# Nanobody mutations at the surface of an SsgA family regulator

The target is an SsgA family sporulation/cell division regulator from Streptomyces.

Target sequence: MSVVEQYTRAHIVTDAEDDPDAVRVVLRYDPDADPLSVQVGLPGPAEWTFSRSLLEDGLRAPAESGDVRVWPCGRVQAVLEFHSPEGVDVVQFDVKSLTRFLLRTYTAEPVRN

Starting nanobody, numbered sequentially along its chain: QVQLVESGGGLVQPGGSLRLSCAASGFIFRNGIMTWVRQAPGKGPEWIATIYIDGFTRYDDSTKGRFTISRDNAKNTLYLQMTSLKPEDTALYYCAKEKPRRFGSSGGGLDYRGPGTQVTVSS

A model of the two together, with the target as the first chain:
Amino acid sequence: MSVVEQYTRAHIVTDAEDDPDAVRVVLRYDPDADPLSVQVGLPGPAEWTFSRSLLEDGLRAPAESGDVRVWPCGRVQAVLEFHSPEGVDVVQFDVKSLTRFLLRTYTAEPVRN
Amino acid sequence: QVQLVESGGGLVQPGGSLRLSCAASGFIFRNGIMTWVRQAPGKGPEWIATIYIDGFTRYDDSTKGRFTISRDNAKNTLYLQMTSLKPEDTALYYCAKEKPRRFGSSGGGLDYRGPGTQVTVSS
Repeated sequence: MSVVEQYTRAHIVTDAEDDPDAVRVVLRYDPDADPLSVQVGLPGPAEWTFSRSLLEDGLRAPAESGDVRVWPCGRVQAVLEFHSPEGVDVVQFDVKSLTRFLLRTYTAEPVRN
Repeated sequence: QVQLVESGGGLVQPGGSLRLSCAASGFIFRNGIMTWVRQAPGKGPEWIATIYIDGFTRYDDSTKGRFTISRDNAKNTLYLQMTSLKPEDTALYYCAKEKPRRFGSSGGGLDYRGPGTQVTVSS
């Protein structure tokens, strides 16, 4: 069992001036629970689960599945959107942080038979 | 203070075209998720289209292909280009912005809307 947890800094994208924008986010991958999915833990009770392939695809071009959208923002950043009936959380990450997490998830996969 | 002011409505014959504008102020427009909604007399509000921060768009099926949502972040303006207008498009059209969510907050949904601009499609 090789659960991957990565704590990284991210920034809330808001339309209001003066809002604090820096947050600490946990990226999680549990291959025993679901080897095809990743989790993003935002401050508060919200944890989002979506496919690892969505994250990979979204680093190259805008992609979406269900309530999650991922899109590149320039060459070095990417945006994750988490949609709910109560609104949308828009969070900006460094691509390097997301790429490192993805590499760690592939290193953590169980050996196949 | 958030303000949204629509313009460009009017009376048009079936098959005609109109371009609606929504002038926005009081928030960081380029970071706003913006929506057009219409409401005909005696009916509930009807979602038309949404444009996201990266320019991605979604449309209701009834207007897809005839209506185009766009934004000009330099002018803080949202647009709705309408073509092939039909009598059933007659309604009050208003723009809205989605309320930004703070983590764990229940205060989402459409945050502000303008007073609207009337579009009337009649022979």

All structures and binding effects described here are computed predictions, not measurements.

## Side chains of CDR2 and CDR3

What happens when the starting nanobody takes R58T in CDR2 and F103V in CDR3?

Predicted affinity decreases sharply. Originally, R58 forms a salt bridge with target E64, and F103 rests on a largely hydrophobic target patch: I12, V23, L42, P43, D89 and V91. Shorter side chains may fail to reach these partners, but the mutant has no reliable pose, and neither mutation can be blamed alone.

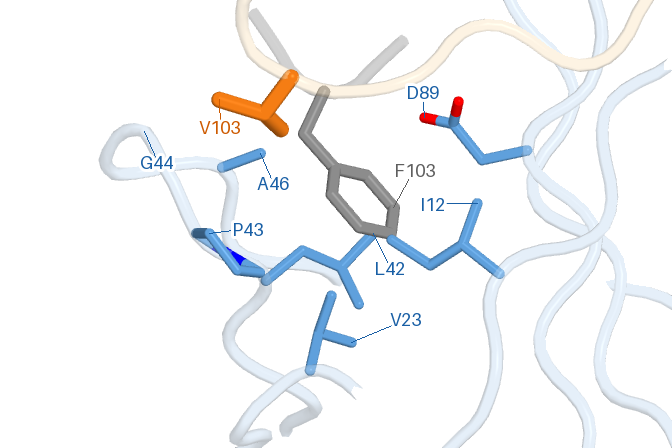
F103V near target I12, V23, L42 and P43, with the old side chain gray, the new one orange and target residues blue. The close-ups each come from a single predicted structure, whose polar contacts are dashed; the text goes by what most predictions agree on, which may be fewer bonds.

What does R58K do by itself?

Predicted affinity is essentially unchanged, so the starting design stays. Lysine keeps the salt bridge to target E64, suggesting that either positive side chain serves.

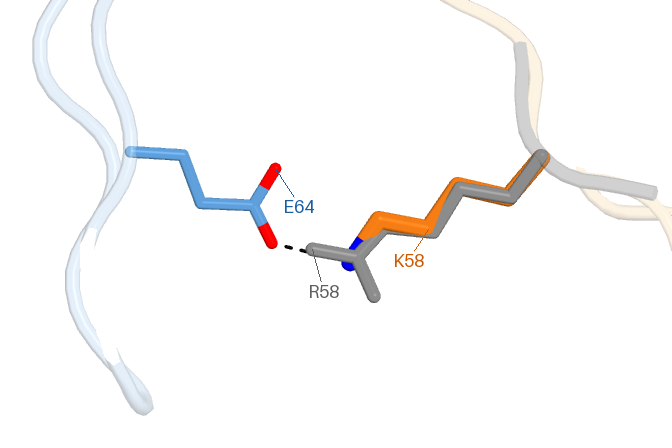
R58K beside target E64.

How does G104W in CDR3 fare?

It comes out behind in the prediction and is dropped. Glycine only grazes target P43. Tryptophan might crowd the loop or restrict its backbone, though the mutant cannot be placed with confidence.

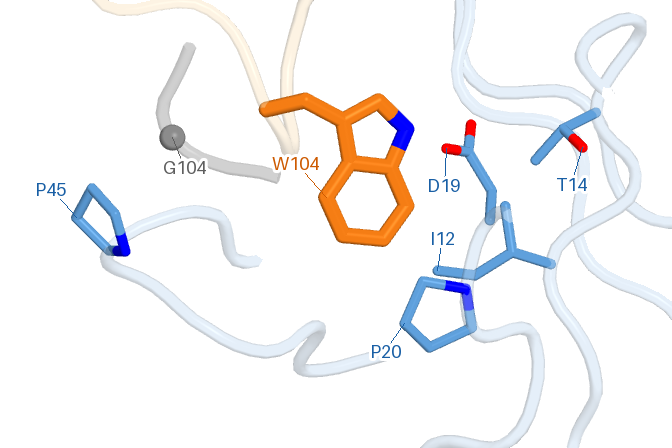
G104W overlaid on the earlier pose, with target I12, T14, D19, P20 and P45.

What follows from F103I alone?

The modelled interaction gets weaker, so F103 stays. No dependable pose emerges, but branched isoleucine may fit the patch around target I12 and P43 less well than a flat ring.

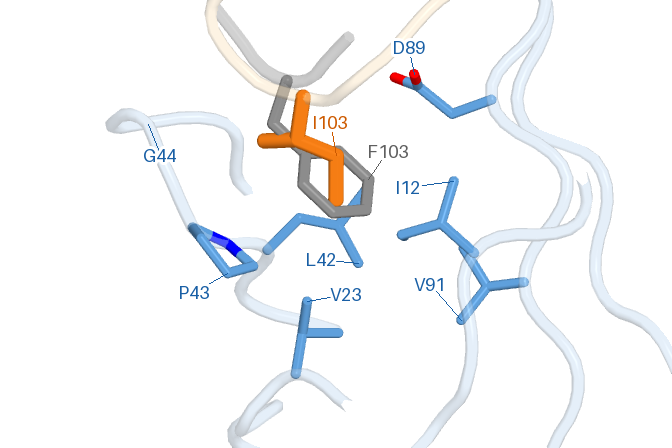
F103I among target I12, V23, L42, P43 and V91.

How does CDR2 respond to I53Y?

The predicted effect is strongly negative, and I53 is retained. Isoleucine lies against target W71, where a larger, more polar tyrosine may not fit. The mutant's own contacts are uncertain.

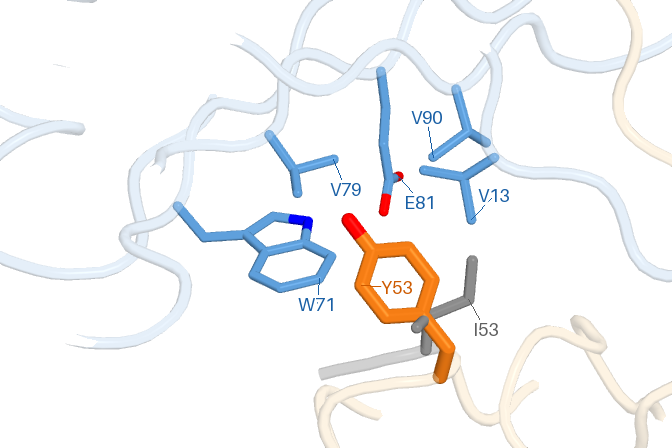
I53Y superimposed on the earlier pose, near target W71, E81 and V90.

## Positions in and beyond CDR1

What is the effect of G32N in CDR1?

This design is expected to be a much weaker binder and is set aside. G32 scarcely contacts target D15, but its neighbour N31 lies against target V13 and D15. A side chain here could disturb that arrangement, although there is no trustworthy pose to check.

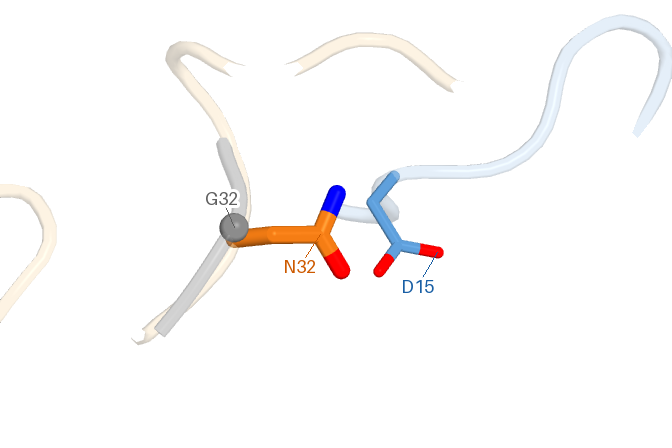
G32N overlaid on the earlier pose beside target D15.

What about I28K in CDR1 together with R58N?

The pair comes out far behind the starting design in the prediction and is discarded. I28 contacts target D15 and E17 and shares a backbone hydrogen bond with D15. Lysine might disrupt this fit despite the acidic surroundings, while N58 lacks the charge to pair with target E64. The pose is unresolved, and the two effects cannot be separated.

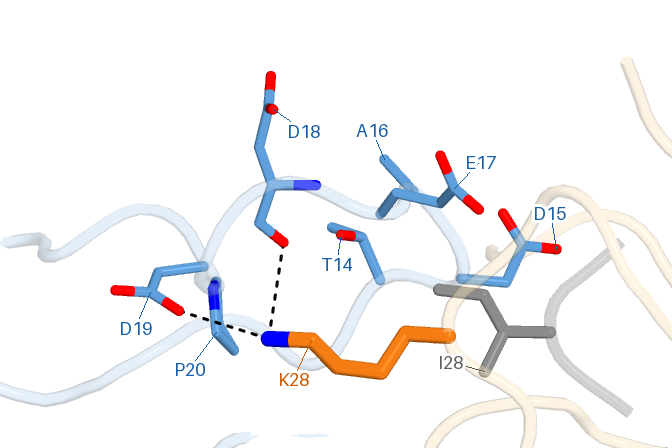
I28K near target D15, A16, E17 and D18.

## CDR3 and its partners in CDR2

What does E98K, a charge reversal in CDR3, do?

Predicted affinity increases greatly, making this the best design so far. Both side chains only brush target D15 and V88, with lysine also grazing H83. Relief of repulsion near the acidic D15 is a plausible cause.

Other contacts rearrange too. Binder K99 gains a backbone hydrogen bond with target V88, R101 trades its hydrogen bond to target S84 for one to the P43 backbone, Y52 moves from target H83 to R69, and F103 leaves target L42.

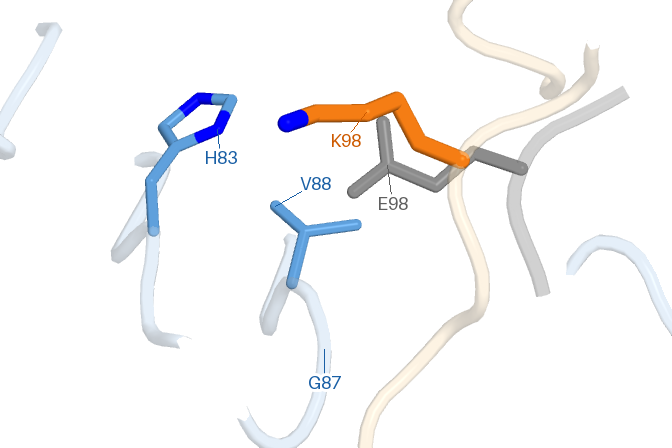
E98K with target H83, G87 and V88.

With K98 in place, how do D54E in CDR2 and G104Q in CDR3 fare?

The modelled interaction gets much weaker, and neither is kept. D54 bridges to target R69 and touches W71, close to the like-charged E81. A longer acid could upset that balance, or glutamine could constrain the loop where G104 has no lasting contact. No reliable pose distinguishes these possibilities.

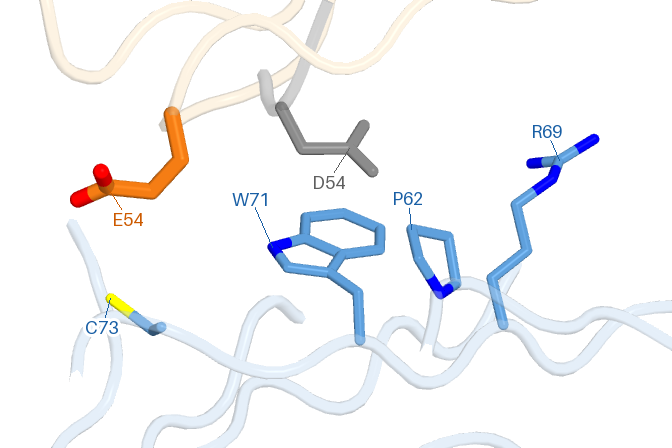
D54E near target P62, R69, W71 and C73.

What happens with P100F in CDR3?

The predicted effect is positive, and F100 joins K98 in the best design so far. Proline only skims the surface, whereas phenylalanine settles against target V13, T14, D15, V88 and V90. Covering these valines probably outweighs the loss of binder R101's hydrogen bond to target P43.

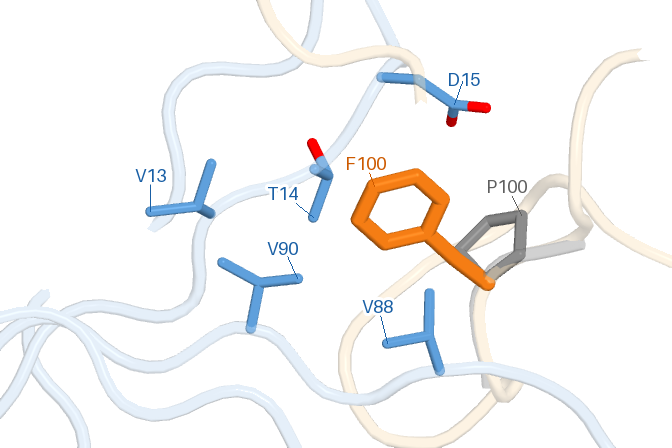
P100F with target V13, T14, D15, V88 and V90.

How does a design combining R58K, F103L and L110A compare?

It comes out ahead in the prediction, and all three mutations carry forward. K58 keeps the salt bridge to target E64 and also packs against it, while binder F56 loses that contact. Binder K99 and R101 gain hydrogen bonds to the target backbone at P85 and P43, respectively.

Yet L103 gives up phenylalanine's packing, and position 110 in CDR3 has no stable contact before or after. The contacts do not clearly explain the gain, and no single mutation can take credit.

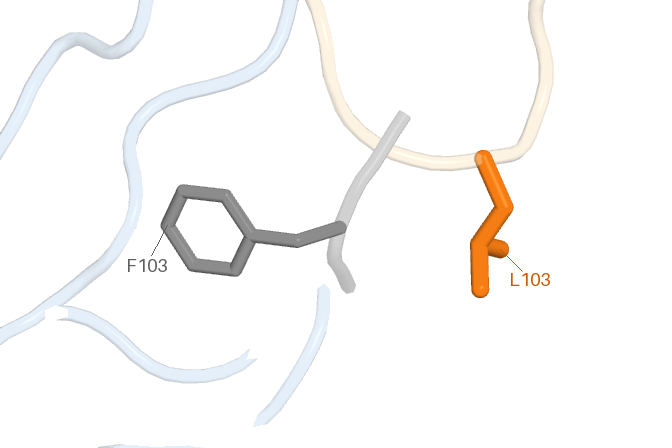
F103L with the old binder overlaid on the new pose and no target residue close enough to draw.

What results from pairing Y52D in CDR2 with F100Y?

Predicted affinity decreases steeply, so Y52 and F100 stay. D52 replaces packing against target R69 with a salt bridge, but puts negative charge near target E81. Y100 loses target V88, the pose shifts, and binder N31 and K99 lose contacts with target D15 and P85, respectively. Repulsion, the added hydroxyl or both could be responsible.

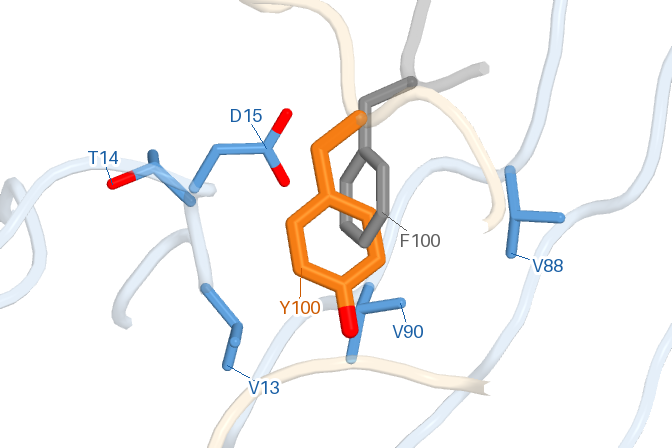
F100Y beside target V13, D15, V88 and V90.

## Along the middle of CDR3

Does S105G change the prediction?

The design comes out about level with the best design so far, which keeps serine. Neither residue holds a contact with the target, consistent with the neutral result.

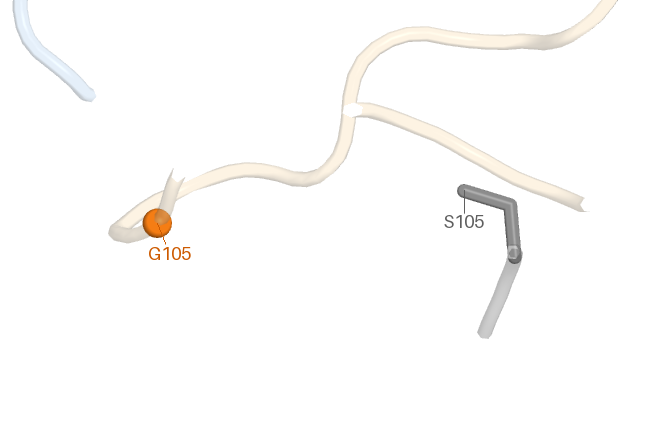
S105G with the old binder superimposed on the new pose and no target residue within drawing range.

What do R102F and G107N do together?

The modelled interaction gets stronger, and both are adopted. R102 has no persistent partner, whereas F102 lies against target I12 and P43. Position 107 swaps a faint contact with target E86 for one with D15. The new hydrophobic packing is a plausible explanation, but neither mutation is tested alone.

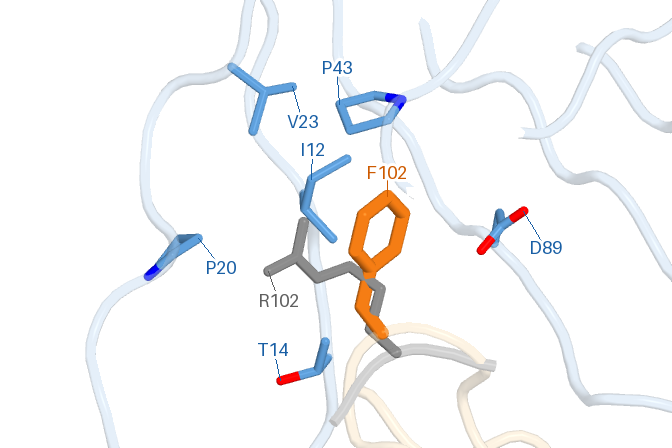
R102F near target I12, P20, V23 and P43.

How does I28T in CDR1 fare alongside F100D and N107G?

This design is expected to be a far weaker binder and is not kept. T28 preserves the backbone bond to target D15 and adds a hydrogen bond to the A16 backbone, but stops packing against A16 and E17. G107 loses a marginal contact. D100 bonds to target D15's backbone, yet abandons the valines and brings two acids together. That looks costly, although its share is not isolated.

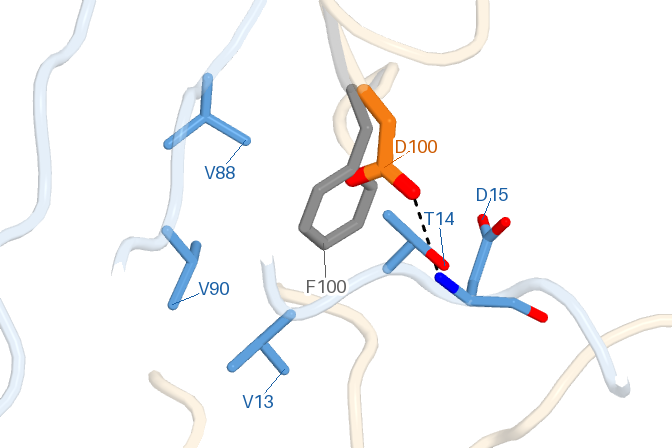
F100D with target V13, D15, V88 and V90.

What is the effect of R101T?

The predicted effect is large and negative, so arginine stays. Threonine keeps the backbone bond to target V88 and packing against E86 and G87, but loses the P43 hydrogen bond and replaces the D89 salt bridge with a hydrogen bond. Binder K99 also stops packing against target E86 and G87. New contacts from binder K98 and F102 apparently cannot make up for arginine's reach and charge.

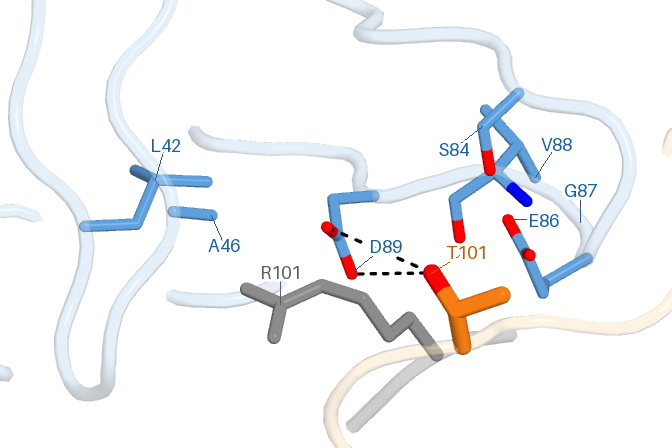
R101T near target E86, G87, V88 and D89.

## The whole interface

The best design overall carries R58K, E98K, P100F, R102F, F103L, G107N and L110A. Its interface is confidently modelled, and it is expected to be a much stronger binder than the starting nanobody.

Final sequence: QVQLVESGGGLVQPGGSLRLSCAASGFIFRNGIMTWVRQAPGKGPEWIATIYIDGFTKYDDSTKGRFTISRDNAKNTLYLQMTSLKPEDTALYYCAKKKFRFLGSSNGGADYRGPGTQVTVSS

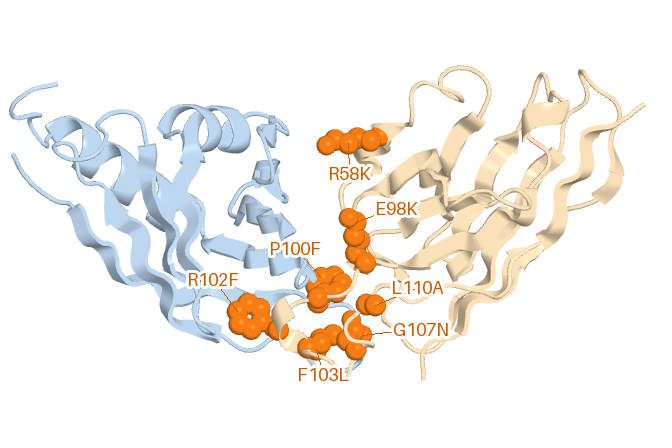
The final complex, with the target pale blue, the binder pale orange and side chains that differ from the start as orange spheres.

The predictions favor a CDR3 that combines positive charge with hydrophobic rings: lysine over glutamate at 98, F100 against target V13, V88 and V90, and R101 reaching target D89. In the final model, K97 also pairs with target D15, and F102 covers target I12 and P43. Position 103 appears to depend on context: phenylalanine beats isoleucine initially, yet leucine is accommodated later, ending against target T14 and A16.

Elsewhere, they favor keeping I28 and N31 along the target's D15 loop, Y52 and D54 at target R69, I53 against target W71, and lysine or arginine at 58 facing target E64. They argue against enlarging G32, I53 or G104 and against shortening R101. With less certainty, since the evidence comes from combined mutations, they also discourage new acids near target D15 or E81 and polar groups at binder position 100.